# Nanobody design against an Anaerobacillus FeS cluster biogenesis domain-containing protein

Target sequence: MEILFTEAAHNYINEYLKCEGALLLFYDTDGCGCAVNGVPVLFITSQKDVEMLEQIKTNGIPIYMYKKHTVFFDDQLNIDYVNGRLKLFSKNQVFVHKMAFKKLENHE

Starting nanobody, numbered sequentially like the target: QVQLQESGGGLVQAGGSLRLSCAASGNTRGIFEYGWYRQAPGKEREFVASIRIFGSTDYADSVKGRFTISRDNAKNTVYLQMNSLKPEDTAVYYCAVDDYSSYDVSDEYDYWGQGTQVTVSS

Predicted starting complex, target first:
Amino acid sequence: MEILFTEAAHNYINEYLKCEGALLLFYDTDGCGCAVNGVPVLFITSQKDVEMLEQIKTNGIPIYMYKKHTVFFDDQLNIDYVNGRLKLFSKNQVFVHKMAFKKLENHE
Amino acid sequence: QVQLQESGGGLVQAGGSLRLSCAASGNTRGIFEYGWYRQAPGKEREFVASIRIFGSTDYADSVKGRFTISRDNAKNTVYLQMNSLKPEDTAVYYCAVDDYSSYDVSDEYDYWGQGTQVTVSS
């Protein structure tokens, strides 16, 4: 599995990531586990939250995922910044047109 | 909108235990983090514990090893198990949540409960 950023997406994400944090692509199934109605969300979180997770190959910033979530996507994904929001898609489909992007508070 | 209802507060002797609950209702689909905060008289509100939808937990140093945050996925409810309580744990405890439906990148919590009083007597 590989995730490619456009230049626009890479620049937008870096405004918030800076030199801290880690990117987590999370597939939120609302606890159901069946996953056909999941919502992809991109989090900036701490390195400790992702240290045991799968690192996904990218053309820039490392992305981490739970291995069990990777099966719901295609082998190659793109992240673009369009109309003021991040978009997640492949050659075959758009997974989310306006992907939520959240920076998590560090309480340490 | 999300509405939060805390319960389980009360009066307990030092060394005792309480379990707080925070039930979320309304549009709960996008909740990704629950937090507990507390405010003692004359002090600023302080972080106690948090739990995220991906299972990560965090605790203030003052409660580590004594308090445990947990979540019931089916009930949209988060719990704070408070053991080995001390008089300095006396405070109003607030539940708060953050959700991703707003698409705001901010790390501020979007919704807060009204609070529940915990009083620990010596």

Every structure here, and every gain or loss, is a computational estimate rather than a measurement.

1. The first candidate mutates binder Glu33 to Lys, Asp58 to Ser and Asp98 to Pro. Asp58 in CDR2 rests on target His107, while Glu33 grazes target Leu104 and His107, and Asp98 grazes target Lys102. The result is a large predicted loss, with no reliable pose. The slim original contacts do not explain it, though proline may distort the base of CDR3.

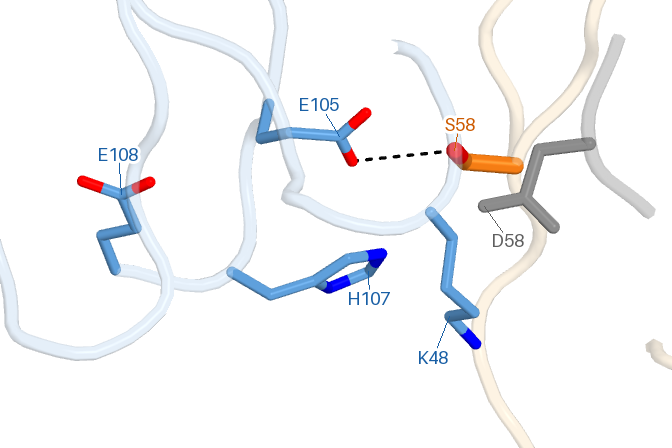
Asp58 to Ser near target Lys48, Glu105, His107 and Glu108, with the old side chain gray, the new one orange and target residues blue. In every panel, a dashed line is a polar contact in that particular model; the text follows the consensus of the predictions, so the two can differ.

2. Again from the starting design, Ile53 goes to Ala and Asp107 to Leu. Ile53 in CDR2 packs against target Phe26 and Asp28, and Asp107 in CDR3 against target Glu105. The predicted loss is large, and the binder finds no dependable placement. Alanine may be too short to cover the aromatic ring, but the leucine could also be responsible.

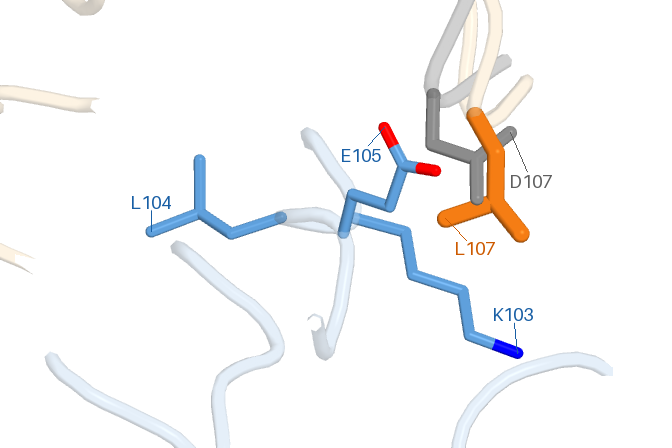
Asp107 to Leu beside target Lys103, Leu104 and Glu105.

3. This candidate changes Phe54 to Leu and Tyr103 to Met. Phe54 in CDR2 sits among target Leu24, Phe26, Asp49, Tyr66 and Leu104, its backbone hydrogen-bonded to Tyr66. Tyr103 in CDR3 lies against target Arg85 and Lys98 through Ala100. A large predicted loss follows, leaving the pose uncertain. Both replacements are hydrophobic, so the broad shape of one or both rings may be what matters.

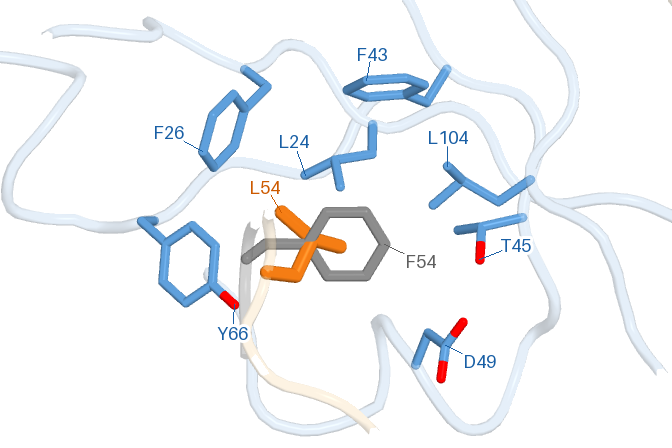
Phe54 to Leu among target Leu24, Phe26, Phe43, Tyr66 and Leu104.

4. Ile53 becomes Leu, Ser56 becomes Thr and Tyr103 becomes Arg. Ile53 touches target Phe26 and Asp28, Ser56 hydrogen-bonds to target Asp49, and Tyr103 covers the patch around target Arg85. Together they bring a predicted loss, with no trustworthy pose. The first two mutations are conservative, whereas the arginine would put positive charge near target Arg85 and Lys98, a possible source of repulsion.

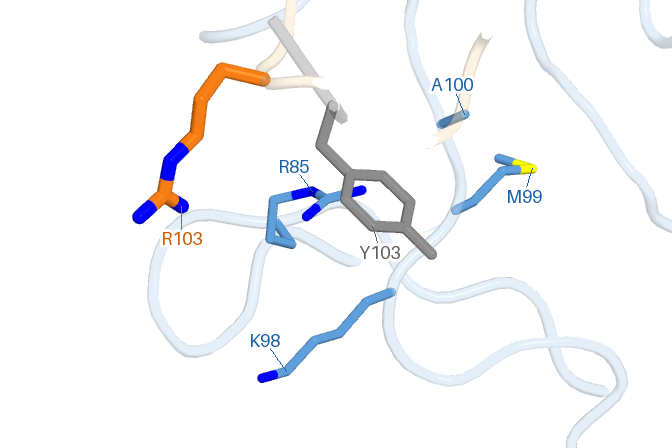
Tyr103 to Arg beside target Arg85, Lys98, Met99 and Ala100.

5. Still from the starting design, Ile53 goes to Lys and Asp98 to Gly. The isoleucine lies on target Phe26 and Asp28, and the aspartate only brushes target Lys102. The pair gives a large predicted gain and becomes the best design so far. Lys53 gives up Phe26 but forms salt bridges with target Asp28 and Asp30, while Gly98 makes no lasting contact. Elsewhere, binder Asp110 pairs with target Lys102, binder Asp107 reaches target Lys103, and binder Phe54 stops packing on target Asp49. The lysine suits its acidic neighbors, but the benefit could equally come from glycine letting CDR3 settle differently.

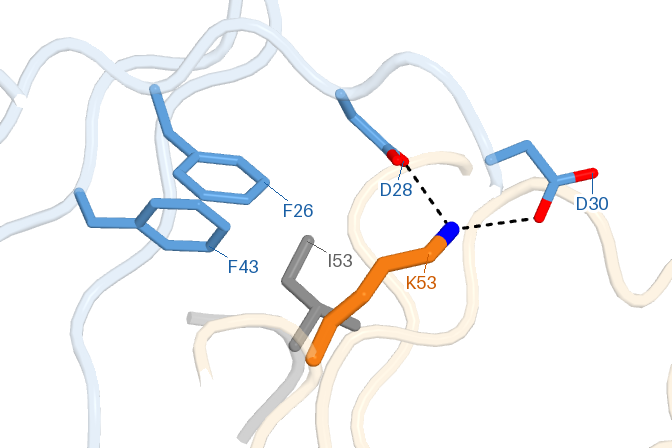
Ile53 to Lys near target Phe26, Asp28, Asp30 and Phe43.

6. With Lys53 and Gly98 carried forward, Tyr100 changes to Arg and Tyr103 to Phe. Tyr100 in CDR3 hydrogen-bonds to target Asp28 and packs on it, Val39, Val41 and Ala100. Tyr103 touches target Arg85, Lys98 and Ala100, and here hydrogen-bonds to the Lys98 backbone. The candidate shows a large predicted loss and no settled pose. Arginine probably fits the valine surface poorly, and phenylalanine lacks tyrosine's hydrogen-bonding hydroxyl.

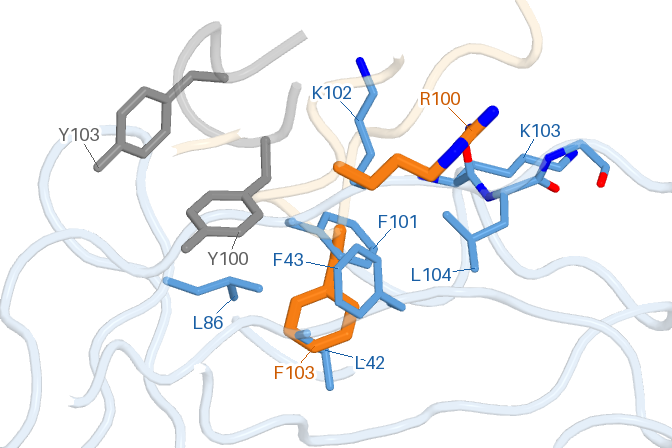
Tyr100 to Arg and Tyr103 to Phe, laid onto the earlier design's pose, with target Phe43, Leu86 and Phe101 through Glu105.

7. Next come Asp58 to Glu, Asp104 to Gly and Val105 to Pro. Asp58 now just skims target Lys48 and His107. In CDR3, the Asp104 backbone bonds to target Lys102, and Val105 packs on target Tyr16 and Phe101 while pairing backbone to backbone with target Lys103. The outcome is a predicted loss. Glu58 hydrogen-bonds to target His107 and the Glu108 backbone, but approaches the like charge of Glu108, and binder Tyr109 meets target Glu105. Gly104 keeps its backbone bond. Pro105 keeps the packing but, having no amide hydrogen, drops the Lys103 pairing, which may outweigh the added contacts.

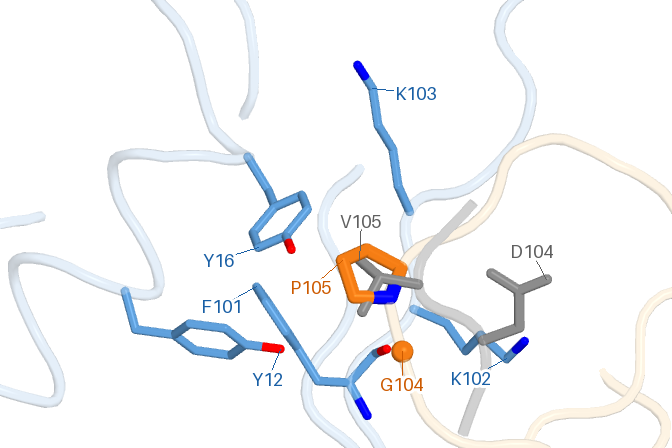
Val105 to Pro and Asp104 to Gly beside target Tyr12, Tyr16, Phe101, Lys102 and Lys103.

8. This candidate takes Asp99 to Tyr, Ser102 to Asn and Tyr103 to Trp, all in CDR3. Asp99 and Ser102 have only marginal contact with target Lys102, while Tyr103 holds its patch beside target Arg85 and Lys98. The mutations produce a large predicted loss, and no credible pose emerges. Each side chain grows, so crowding in the loop is plausible.

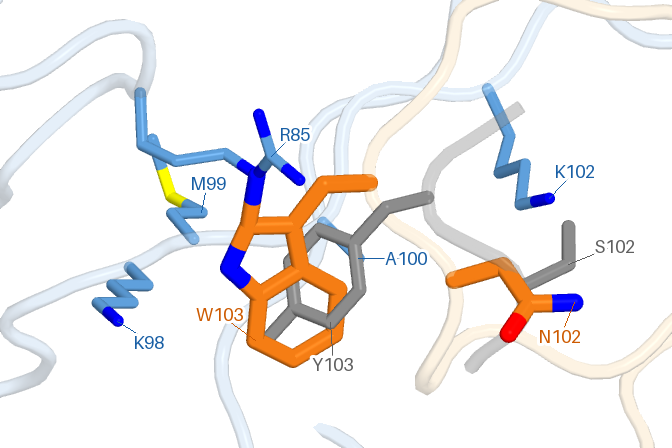
Tyr103 to Trp and Ser102 to Asn near target Arg85, Lys98, Met99, Ala100 and Lys102.

9. Phe32 goes to Leu, Tyr100 to Asn and Val105 to Leu. Phe32 in CDR1 packs on target Phe43, Lys102 and Leu104. Tyr100 spans target Asp28 and the nearby valines, and Val105 sits against target Tyr16 and Phe101. Here the predicted loss is large and the placement unreliable. Shrinking both aromatics probably leaves nonpolar target surface uncovered, which obscures any effect of Leu105.

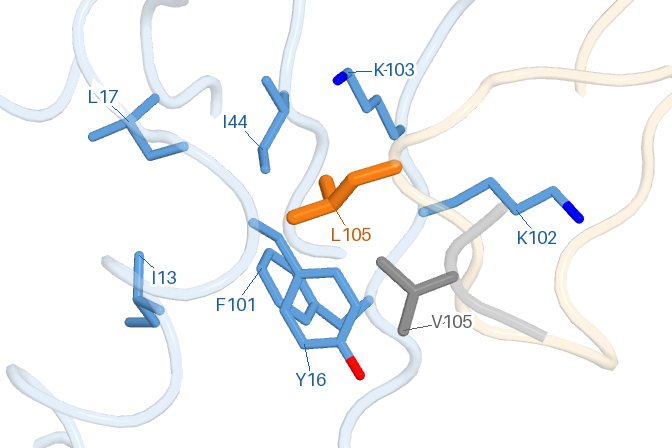
Val105 to Leu, laid onto the earlier design's pose, near target Ile13, Tyr16, Leu17, Phe101 and Lys103.

10. The mutations are Arg52 to Tyr, Asp58 to Leu and Tyr100 to Met. Arg52 in CDR2 forms a salt bridge with target Asp49, hydrogen-bonds to target Thr45 and the Glu105 backbone, and packs on target Leu104. Asp58 lightly touches target Lys48 and His107, and Tyr100 bonds to target Asp28. A large predicted loss results, without a convincing pose. Tyrosine cannot supply the salt bridge, nor methionine the hydroxyl, and either could matter.

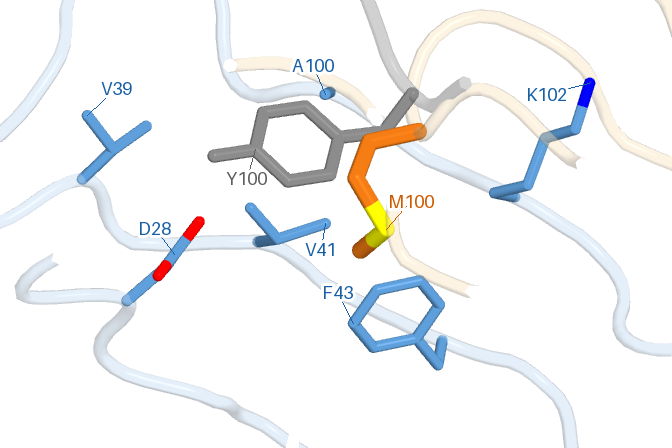
Tyr100 to Met, laid onto the earlier design's pose, near target Asp28, Val39, Val41, Phe43 and Ala100.

11. Phe54 to Leu returns, joined by Asp99 to Met and Asp107 to Tyr. Phe54 nestles among target Leu24, Phe26, Phe43, Tyr66 and Leu104. Asp99 grazes target Lys102, and Asp107 lies against target Lys103 and Glu105. The set yields a large predicted loss and an uncertain pose. The parallel with candidate 3 suggests that leucine underfills this aromatic site, although neither candidate tests it alone.

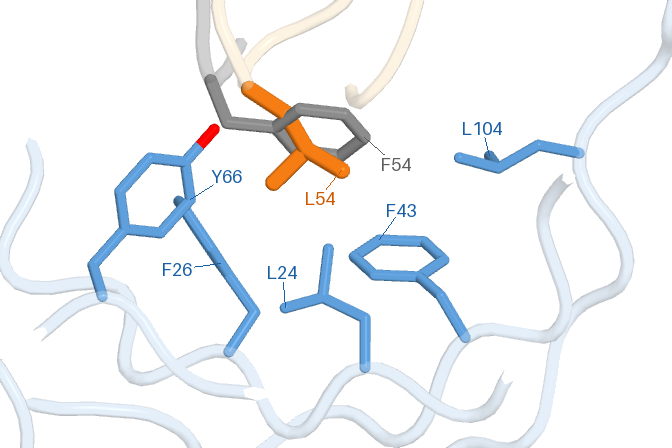
Phe54 to Leu surrounded by target Leu24, Phe26, Phe43, Tyr66 and Leu104.

12. Phe32 changes to Pro and Ser56 to Gly. Phe32 covers target Phe43, Lys102 and Leu104, whereas Ser56 makes only faint contact with target Asp49. This comes out as a large predicted loss, with no firm placement. Phe32 seems the likelier cause, since proline removes its ring and constrains the CDR1 backbone.

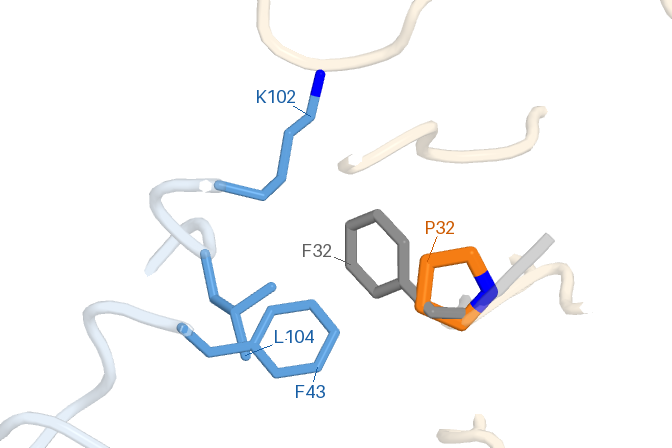
Phe32 to Pro, laid onto the earlier design's pose, beside target Phe43, Lys102 and Leu104.

13. This candidate pairs Tyr100 to Val with Ser106 to Gly. Tyr100 bonds to target Asp28 and covers target Val39, Val41 and Ala100, while Ser106 in CDR3 skims target Lys102 and Lys103. The pair incurs a large predicted loss and has no dependable pose. Like arginine, asparagine and methionine, valine lacks tyrosine's combination of ring and hydroxyl, which this partly nonpolar, partly acidic site appears to prefer.

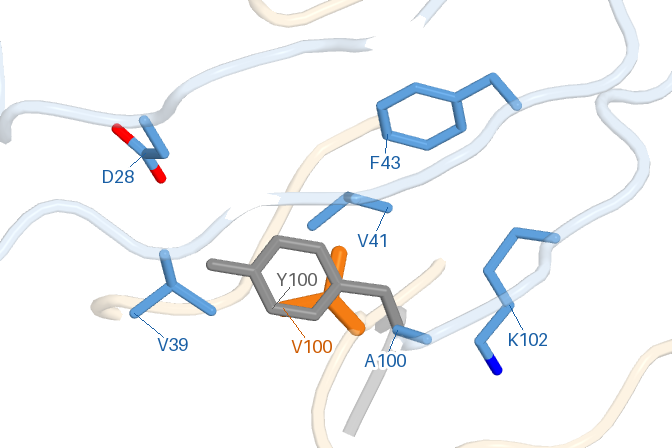
Tyr100 to Val near target Asp28, Val39, Val41, Phe43, Ala100 and Lys102.

14. Lys53 reverts to Ile, alongside Asp99 to Val and Ser106 to Thr. Lys53 holds salt bridges to target Asp28 and Asp30. Asp99 brushes target Lys102, and Ser106 brushes target Lys102 and Lys103. A predicted gain makes this the best design so far. Ile53 packs on target Phe26, Asp28 and Phe43, Thr106 packs on target Tyr16 and Lys103, and Val99 stays peripheral. Binder Phe54 and Ser56 re-engage target Asp49, and binder Asp58 reaches target Asn106. Binder Arg52 and Asp110 lose their salt bridges, and binder Asp107 leaves target Lys103. Added nonpolar packing may more than repay the lost charge pairs, and Lys53 is evidently dispensable.

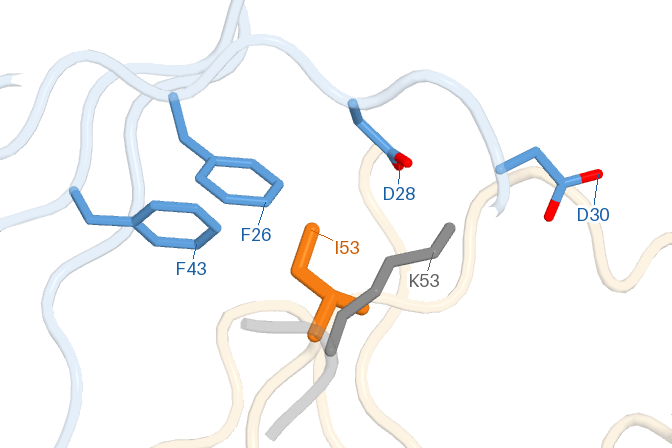
Lys53 to Ile near target Phe26, Asp28, Asp30 and Phe43.

15. With Gly98, Val99 and Thr106 retained, Ile53 goes to Lys and Ser102 to Asp. Ile53 rests on target Phe26, Asp28 and Phe43, and the Ser102 backbone hydrogen-bonds to target Lys102. The predicted loss is large. Yet Lys53 forms salt bridges with target Asp28 and Asp30, Asp102 with target Lys102, and binder Arg52 with target Asp49. Lost are the aromatic packing at 53, the backbone bond at 102, binder Arg29's salt bridge to target Asp28, and binder Asp58's contact with target Asn106 and hydrogen bond to His107. The new charge pairs apparently fail to compensate.

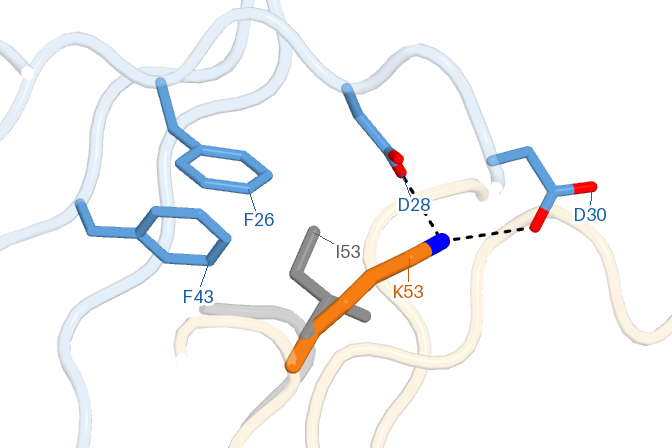
Ile53 to Lys beside target Phe26, Asp28, Asp30 and Phe43.

16. Again from candidate 14, Ser102 becomes Asp and Asp110 becomes Glu. Ser102 has its backbone bond to target Lys102, and Asp110 has no stable target contact. The candidate registers a large predicted loss. The Asp102 backbone bonds to target Arg85 instead, and Glu110 remains uninvolved. Binder Arg52 pairs with target Asp49 and binder Tyr100 touches target Lys102, but binder Arg29 loses its bonds to target Asp28 and binder Asp58 leaves target Asn106. Shared with candidate 15, Asp102 is the likeliest cause, perhaps by shifting CDR3.

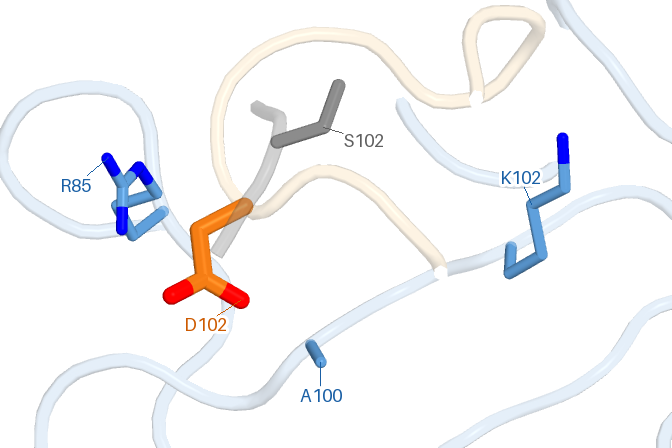
Ser102 to Asp near target Arg85, Ala100 and Lys102.

Candidate 14 is the best design overall, with a confidently modelled interface and a large predicted gain over the start. Its net mutations are Asp98 to Gly, Asp99 to Val and Ser106 to Thr.

Final sequence: QVQLQESGGGLVQAGGSLRLSCAASGNTRGIFEYGWYRQAPGKEREFVASIRIFGSTDYADSVKGRFTISRDNAKNTVYLQMNSLKPEDTAVYYCAVGVYSSYDVTDEYDYWGQGTQVTVSS

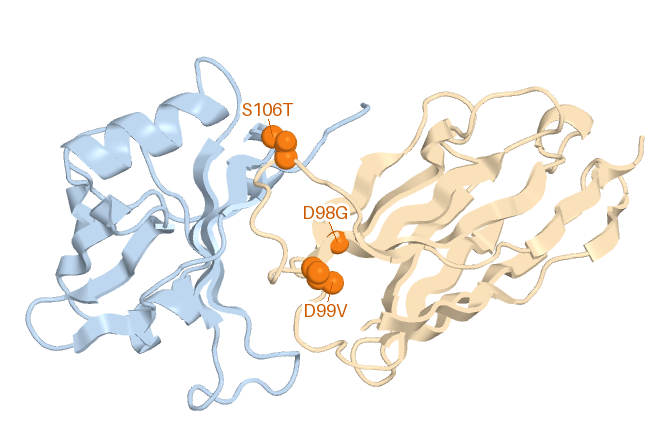
The whole final complex, with the target pale blue, the binder pale orange and side chains that differ from the start as orange spheres.

Because mutations always come in groups, individual preferences remain inferences. The predictions favor aromatic cover of the target's nonpolar strand surface: binder Phe32 on target Phe43 and Leu104, Phe54 among target Leu24, Phe26 and Tyr66, and Tyr100 on target Val41 with a hydrogen bond to Asp28. Binder Tyr103 beside target Arg85 also appears worth keeping. Position 53 accommodates isoleucine or lysine, with isoleucine packing on target Phe26 and Phe43 in the best design. Around these, binder Arg29 engages target Asp28 and Asp30, Arg52 bonds to the target Glu105 backbone, and Ser56 bonds to target Asp49.

In CDR3, the predictions favor backbone bonds from binder Ser102, Asp104 and Val105 to target Lys102 and Lys103, compact Val105 and Thr106 against target Tyr16, and uncharged Gly98 and Val99. They argue against replacing the interface aromatics, placing proline at binder 105 or aspartate at binder 102, and accepting extra salt bridges at the expense of packing and backbone bonds.